Heavy- and light-chain mutations in an antibody Fv against a DUF465 domain-containing protein

The target was a DUF465 domain-containing protein from Mesorhizobium sp. NZP2298, and the binder was an antibody Fv made of a heavy and a light variable domain. Residues are numbered sequentially along each chain as shown, not by an antibody scheme. Structures and binding outcomes alike were computed, and none of them was measured.

Target sequence: MRGRSWIKALRQDEARLVRARIAELERNLTAASPARGRQQRQEAGHELRNAKLRLERLQECIASIP

Starting design: VH: QVQLQQSGAELVRPGTSVKVSCKASGYTFTNYLMEWIKQRPGQGLEWIGVINPGDGDTNYNEKFRVKATLTADKSSSTAYMQLSSLTSDDSAVYFCARSTYDYWGQGTLVTVSA VL: DIVMTQAAPSVPVTPGESVSISCRSSKSLVDSSGNTYLFWFLQRPGQSPQVLIYRLSNRFSGVPDRFSGSGSGTAFTLRISRVEAEDVGVYYCMQILTTTHTFGSGTRLEIK

Predicted complex (target, then binder):
């Protein structure tokens, strides 16, 4: 990979990290963790929405790199 | 779980070469870039370069372009860094890290001594 | 190359108090989509660096919420509230906006 392609590869790895976190958060919310309180579930839901927004911004960045 | 296991400490003479290994486990080796970082004793961190284990392509910090050679072996999930023409300035701990820097190897001490 | 500057080589703190660690970049770390490619790491004595904060203000999984990152395109702050003994070590900022990644010189957190 050359200059801009190295940046694109790095952003793709960052996106993979965010997707893995999103999947983890979705599993936690679906499994209804008995050790978690209502506030912790609400915080996880907020984090999930924020992670999805970050993924969209990364995907826009990736798409703009030739 | 993800683990990066580096080879053991090296005591070598000036003018020789050394090859440090970084064995990956717990993830698909070719899905992530592998970074290499230098830390001299009591000093900060310097980025050496990166390898794409999928195709073997590399990108180096210009400071290290002649000094370091990065390779990867997909069959053993192992990345390598060779340092050539060693001098005392190369004495340092060398780390591998998976891209996004979420996992680091334990470091390999290289000591260059006359 | 983008130069990352941590002006303070060390900062002292009393356990239980808060501290801020500063970092500056020679160029903006913000891309056209609004992403800021600034990371914070902690290296505890005898250990490898570990990521604390990615992309300016996002805590990595398992990092306590007493760690927070903030900043502009060229000036960045890591805040540690209610400092604990295990927080001792050297803190590094780093940028990955460009192909050559660069680190700050590090700031050692010292317990008074």

The starting design sat mainly on helical parts of the target. On the heavy chain, L33, V50, N52, D57 and N59 gathered around target W6, with L33 also against target A9. D57 added a salt bridge with target R2. The backbones of heavy N31 and L33 hydrogen-bonded to target R16 and D13, respectively, while heavy Y32 lay against both of those target residues. Heavy S99 hydrogen-bonded to target D13, and heavy T100 touched target D13 and E14. On the light chain, Y37 contacted target R11 and E14 and hydrogen-bonded to R11. Light I96 lay against target L10, and the backbones of light I96 and L97 both hydrogen-bonded to target R11. Light T99 met target G3 and I7. Light R55 formed a salt bridge with target E14 and touched target L58, though it also lay near the like-charged target R54, to which light N58 hydrogen-bonded. Each mutant below was compared with the running best, which at the outset was this design.

The heavy L33G mutant was predicted to bind far worse than the running best, and the mutation was dropped. L33 had filled space against target W6 and A9 while its backbone hydrogen-bonded to target D13. With G33, the model did not settle on a placement. Glycine has no side chain to offer these nonpolar neighbors, which probably contributed to the loss.

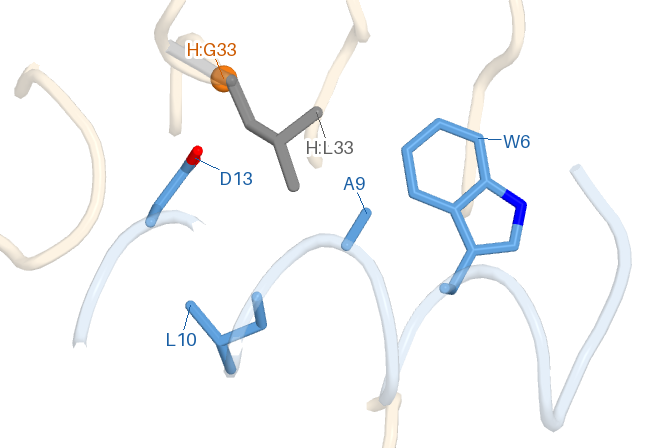
Close-up of heavy L33G laid onto the earlier design's pose, with the old side chain in gray, the new residue in orange and target residues W6, A9, L10 and D13 in blue. Here and below, any dashes link polar atoms that lie close in one sampled model; a bond that most other predictions lack is treated as absent in the text.

Predicted binding was weaker for the heavy D57S mutant, so the running best stood. D57 had paired with target R2 and rested against target W6; S57 had no reliably modelled contacts. Serine is neutral and cannot form a salt bridge with target R2, a likely part of the cost.

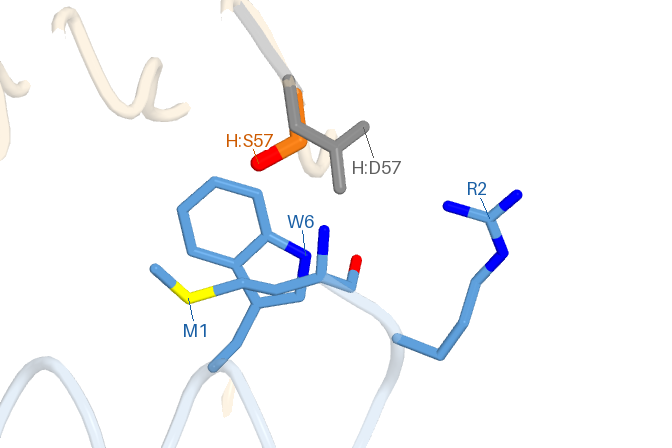
Close-up of heavy D57S laid onto the earlier design's pose, with target residues M1, R2 and W6.

The light L97Y mutant was predicted to bind about as well as the running best, and the mutation was not carried forward. Before and after, the backbone of residue 97 hydrogen-bonded to target R11. New contacts appeared between light S33 and target R57 and between light Y37 and target L58, without a predicted gain. Because the listed bond came from the backbone, the identity of this side chain may have mattered little.

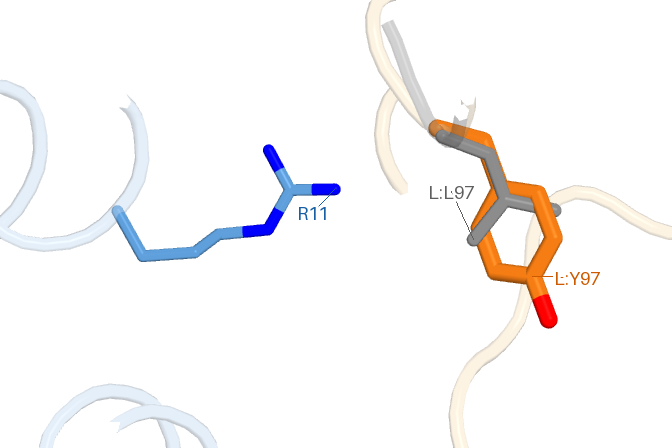
Close-up of light L97Y, with target residue R11.

With the heavy S99K mutation, predicted binding was far weaker, and the running best was kept. S99 had hydrogen-bonded to target D13 and lain against it, whereas K99 came with no dependable placement. Charge alone would not suggest this result, since lysine is positive and target D13 negative. The much larger side chain may have been hard to accommodate.

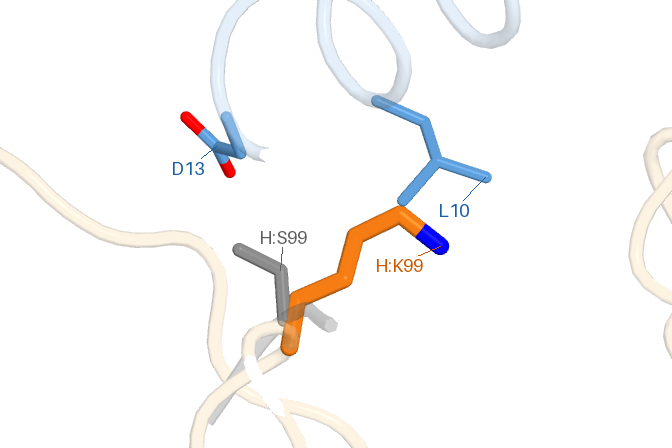
Close-up of heavy S99K laid onto the earlier design's pose, with target residues L10 and D13.

The light T99E mutant was level with the running best in predicted binding and was not adopted. T99 had contacted target G3 and I7; E99 kept target I7 and exchanged G3 for W6. One modest set of contacts replaced another, which fits the unchanged prediction.

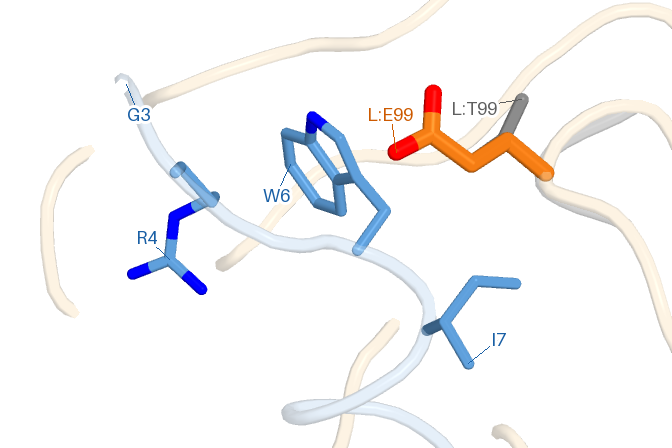
Close-up of light T99E, with target residues G3, R4, W6 and I7.

The heavy I51L mutant was likewise predicted to bind no differently, and the running best did not change. Both I51 and L51 only brushed target W6, although heavy Y32 gained a contact with target L17. Isoleucine and leucine are nonpolar and similar in size, so a small effect at this marginal position was unsurprising.

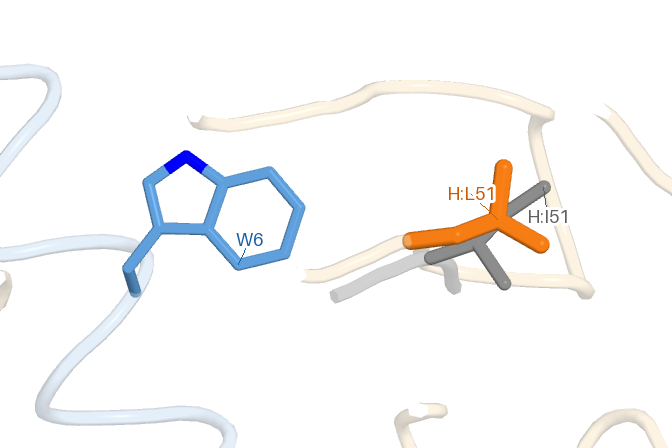
Close-up of heavy I51L, with target residue W6.

The light Y37P mutant was predicted to bind worse than the running best and was set aside. Y37 had lain against target R11 and E14 and hydrogen-bonded to R11, but no firm placement emerged for P37. Proline is smaller and lacks the aromatic ring, which may account for some of the loss.

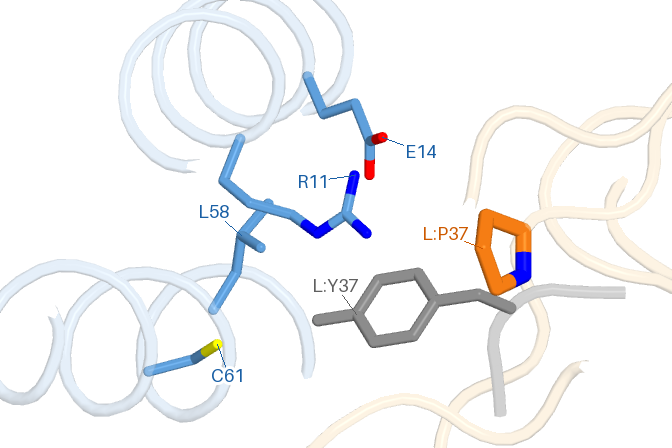
Close-up of light Y37P, with target residues R11, E14, L58 and C61.

Predicted binding was also weaker for the light D31Q mutant, which left the running best in place. D31 had made only a fleeting contact with target C61, and the model was unsure where to put Q31. The contacts do not explain why this mutation was unfavorable.

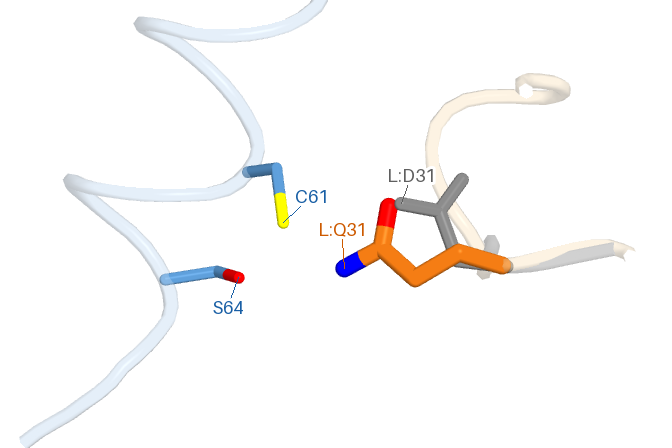
Close-up of light D31Q laid onto the earlier design's pose, with target residues C61 and S64.

The light S33F mutant was predicted to bind better than the running best and replaced it. S33 had grazed target R57, E60 and C61, while F33 lay firmly against target E60, C61 and S64. Elsewhere, light S61 gained a hydrogen bond to target E24, and light I96 gained contact with target E14. Phenylalanine's larger nonpolar surface probably helped to fill this site.

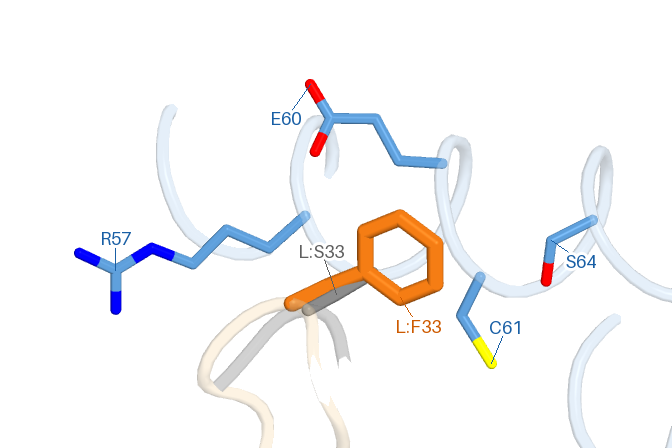
Close-up of light S33F, with target residues R57, E60, C61 and S64.

The next mutant combined heavy Y32S, light N35Y and light N58W on the S33F background, and it was predicted to bind far worse. None of the three mutations was carried forward. S32 hydrogen-bonded to target D13 and R16 in place of the tyrosine's packing. Y35 moved its side-chain hydrogen bond from the backbone of target R57 to that of R54 and touched R54, R57 and L58. W58 lost N58's hydrogen bond to target R54 but contacted V18 and R54. Meanwhile, heavy N52 and D57 lost their packing against target W6, and light F33 lost contact with target S64. Those losses may have contributed, but the blame cannot be divided among the three mutations.

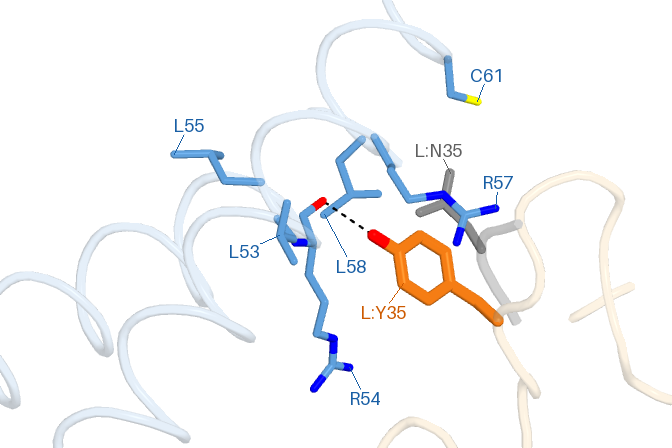
Close-up of light N35Y, with target residues L53, R54, L55, R57, L58 and C61.

The light Y37R mutant was predicted to bind far worse, leaving the S33F design as the running best. The tyrosine's packing against target R11 and E14 and its hydrogen bond to R11 had no confident counterpart for R37. Arginine brings a positive charge close to the like-charged target R11 and lacks an aromatic ring, either of which could have been harmful.

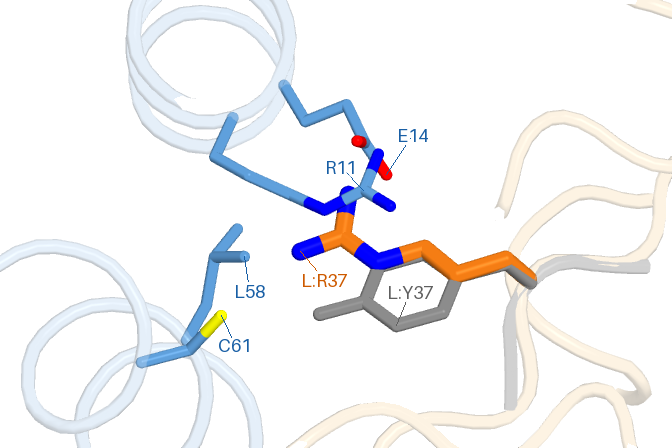
Close-up of light Y37R laid onto the earlier design's pose, with target residues R11, E14, L58 and C61.

Heavy D55Q, light Y37D and light T98F were then introduced together, and predicted binding was again far weaker; all three were dropped. Before mutation, heavy D55 had no steady target contact, light T98 only skimmed target I7, and light Y37 made its usual contacts with target R11 and E14. No reliable placement was obtained for any of the new residues. Loss of the tyrosine ring is a plausible contributor, but this mutant does not isolate it.

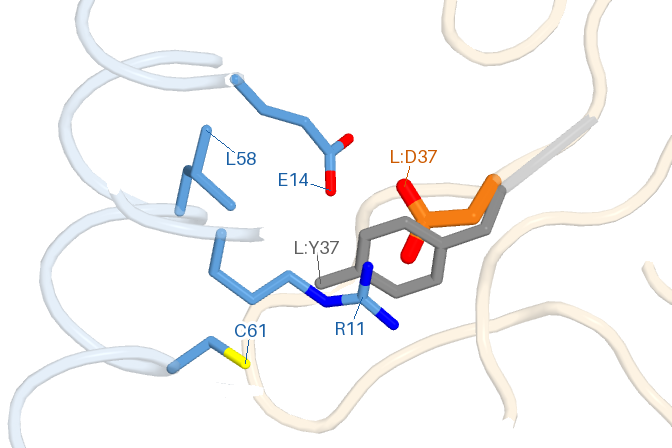
Close-up of light Y37D laid onto the earlier design's pose, with target residues R11, E14, L58 and C61.

The light I96F mutant was predicted to bind worse than the running best and was not kept. F96 retained contact with target L10 and the backbone hydrogen bond to target R11 but lost I96's contact with target E14. Light T99 gained a contact with target W6. The bulkier aromatic ring may have fitted less well than isoleucine.

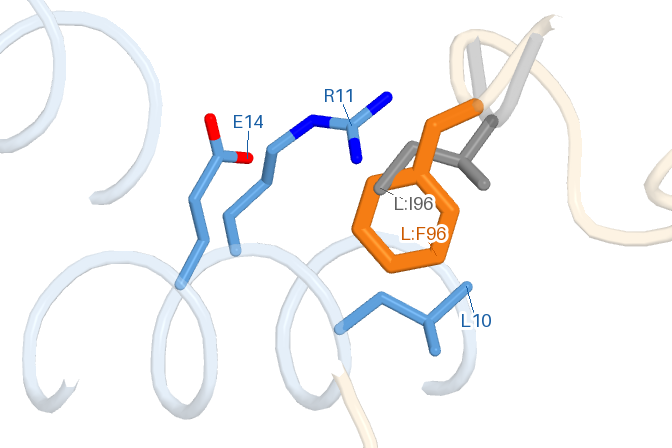
Close-up of light I96F, with target residues L10, R11 and E14.

The light N58L mutant was predicted to bind better and became the running best, now carrying light S33F and N58L. N58 had both touched target R54 and hydrogen-bonded to it; L58 kept the packing and gave up that bond. The backbone of light R55 gained a hydrogen bond to target R54. Leucine's nonpolar character may have suited this contact better than asparagine's polarity.

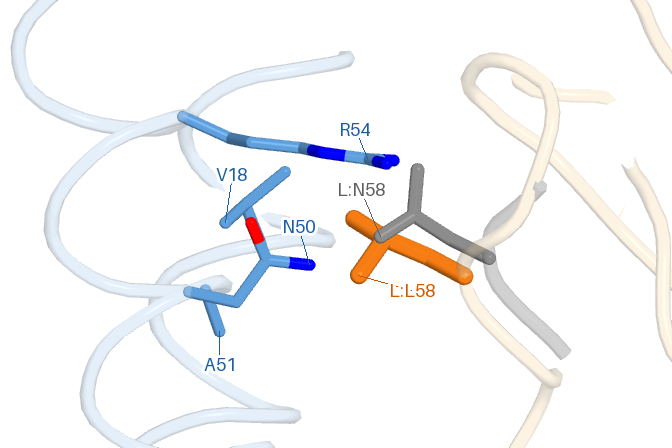
Close-up of light N58L, with target residues V18, N50, A51 and R54.

The light Y37F mutant was predicted to bind about equally well, so the running best remained. F37 kept the packing against target R11 and E14 but lost the hydrogen bond to R11. Light D65 also came near the like-charged target E43. The ring's packing may therefore have mattered more than the hydroxyl group.

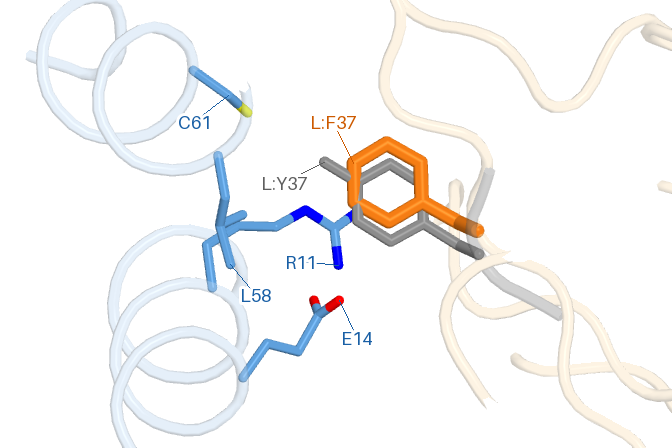
Close-up of light Y37F, with target residues R11, E14, L58 and C61.

A further mutant joined heavy E35P and heavy N59F to light Y37F; it was predicted to bind better and became the running best. E35 had lightly met target L10, while P35 had no steady target contact. F59 still lay against target W6, as N59 had, and F37 kept its packing against target R11 and E14. The side chain of light R55 gained a hydrogen bond to the backbone of target R54, and light T99 shifted from target G3 and I7 to W6. Since Y37F alone had made little difference on the same background, the gain probably depended on E35P, N59F or their combination. F59 offers a larger aromatic surface to target W6, but its separate effect was not tested.

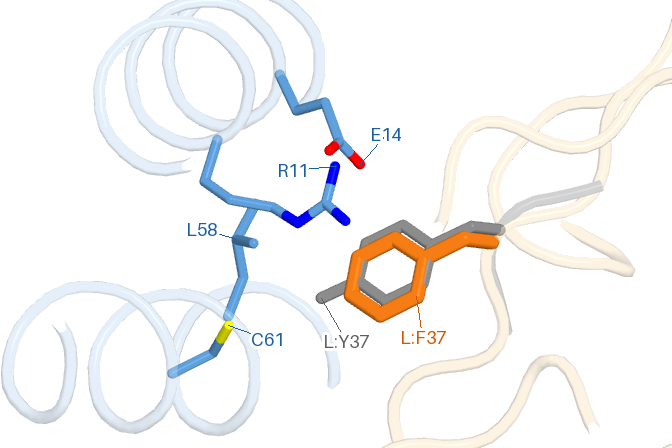
Close-up of light Y37F in the mutant that also carried heavy E35P and N59F, with target residues R11, E14, L58 and C61.

This last mutant was the overall best, predicted to bind far better than the starting design. It carried heavy E35P and N59F with light S33F, Y37F and N58L.

Final design: VH: QVQLQQSGAELVRPGTSVKVSCKASGYTFTNYLMPWIKQRPGQGLEWIGVINPGDGDTFYNEKFRVKATLTADKSSSTAYMQLSSLTSDDSAVYFCARSTYDYWGQGTLVTVSA VL: DIVMTQAAPSVPVTPGESVSISCRSSKSLVDSFGNTFLFWFLQRPGQSPQVLIYRLSLRFSGVPDRFSGSGSGTAFTLRISRVEAEDVGVYYCMQILTTTHTFGSGTRLEIK

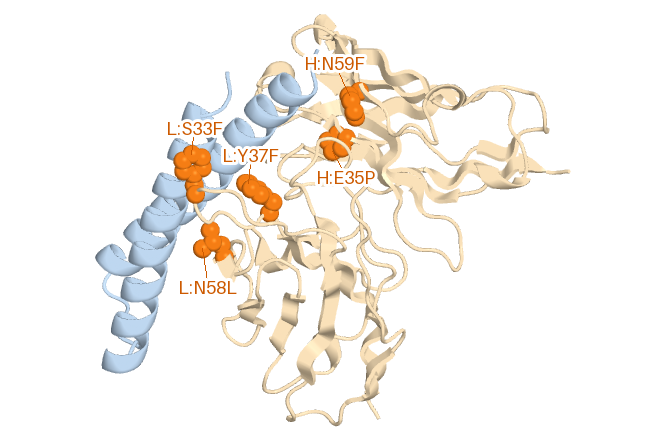
The whole final complex, with the target in pale blue, the binder in pale orange and the side chains that differ from the start as orange spheres.

Taken together, the predictions favored a nonpolar and aromatic heavy-chain surface around target W6. Heavy L33 needed a real side chain, and glycine there was strongly disfavored. Heavy D57 was preferred to serine, while F59 was promising but never isolated from its companions. Beside target D13, the small, polar heavy S99 was favored and lysine was to be avoided.

On the light chain, the predictions favored an aromatic residue at position 37, against target R11 and E14. Tyrosine and phenylalanine were nearly interchangeable, whereas proline and arginine were disfavored; aspartate appeared only in a poor combination. Phenylalanine at 33 suited the patch formed by target E60, C61 and S64, and leucine at 58 suited target R54. Isoleucine at 96 was preferred to phenylalanine beside target L10, and D31 was best left alone, for reasons the contacts do not show. Light L97 and T99 and heavy I51 tolerated the single changes tried, but those changes offered no predicted gain. The effects of heavy Y32S, light N35Y and light N58W remain unresolved because they were tested only together.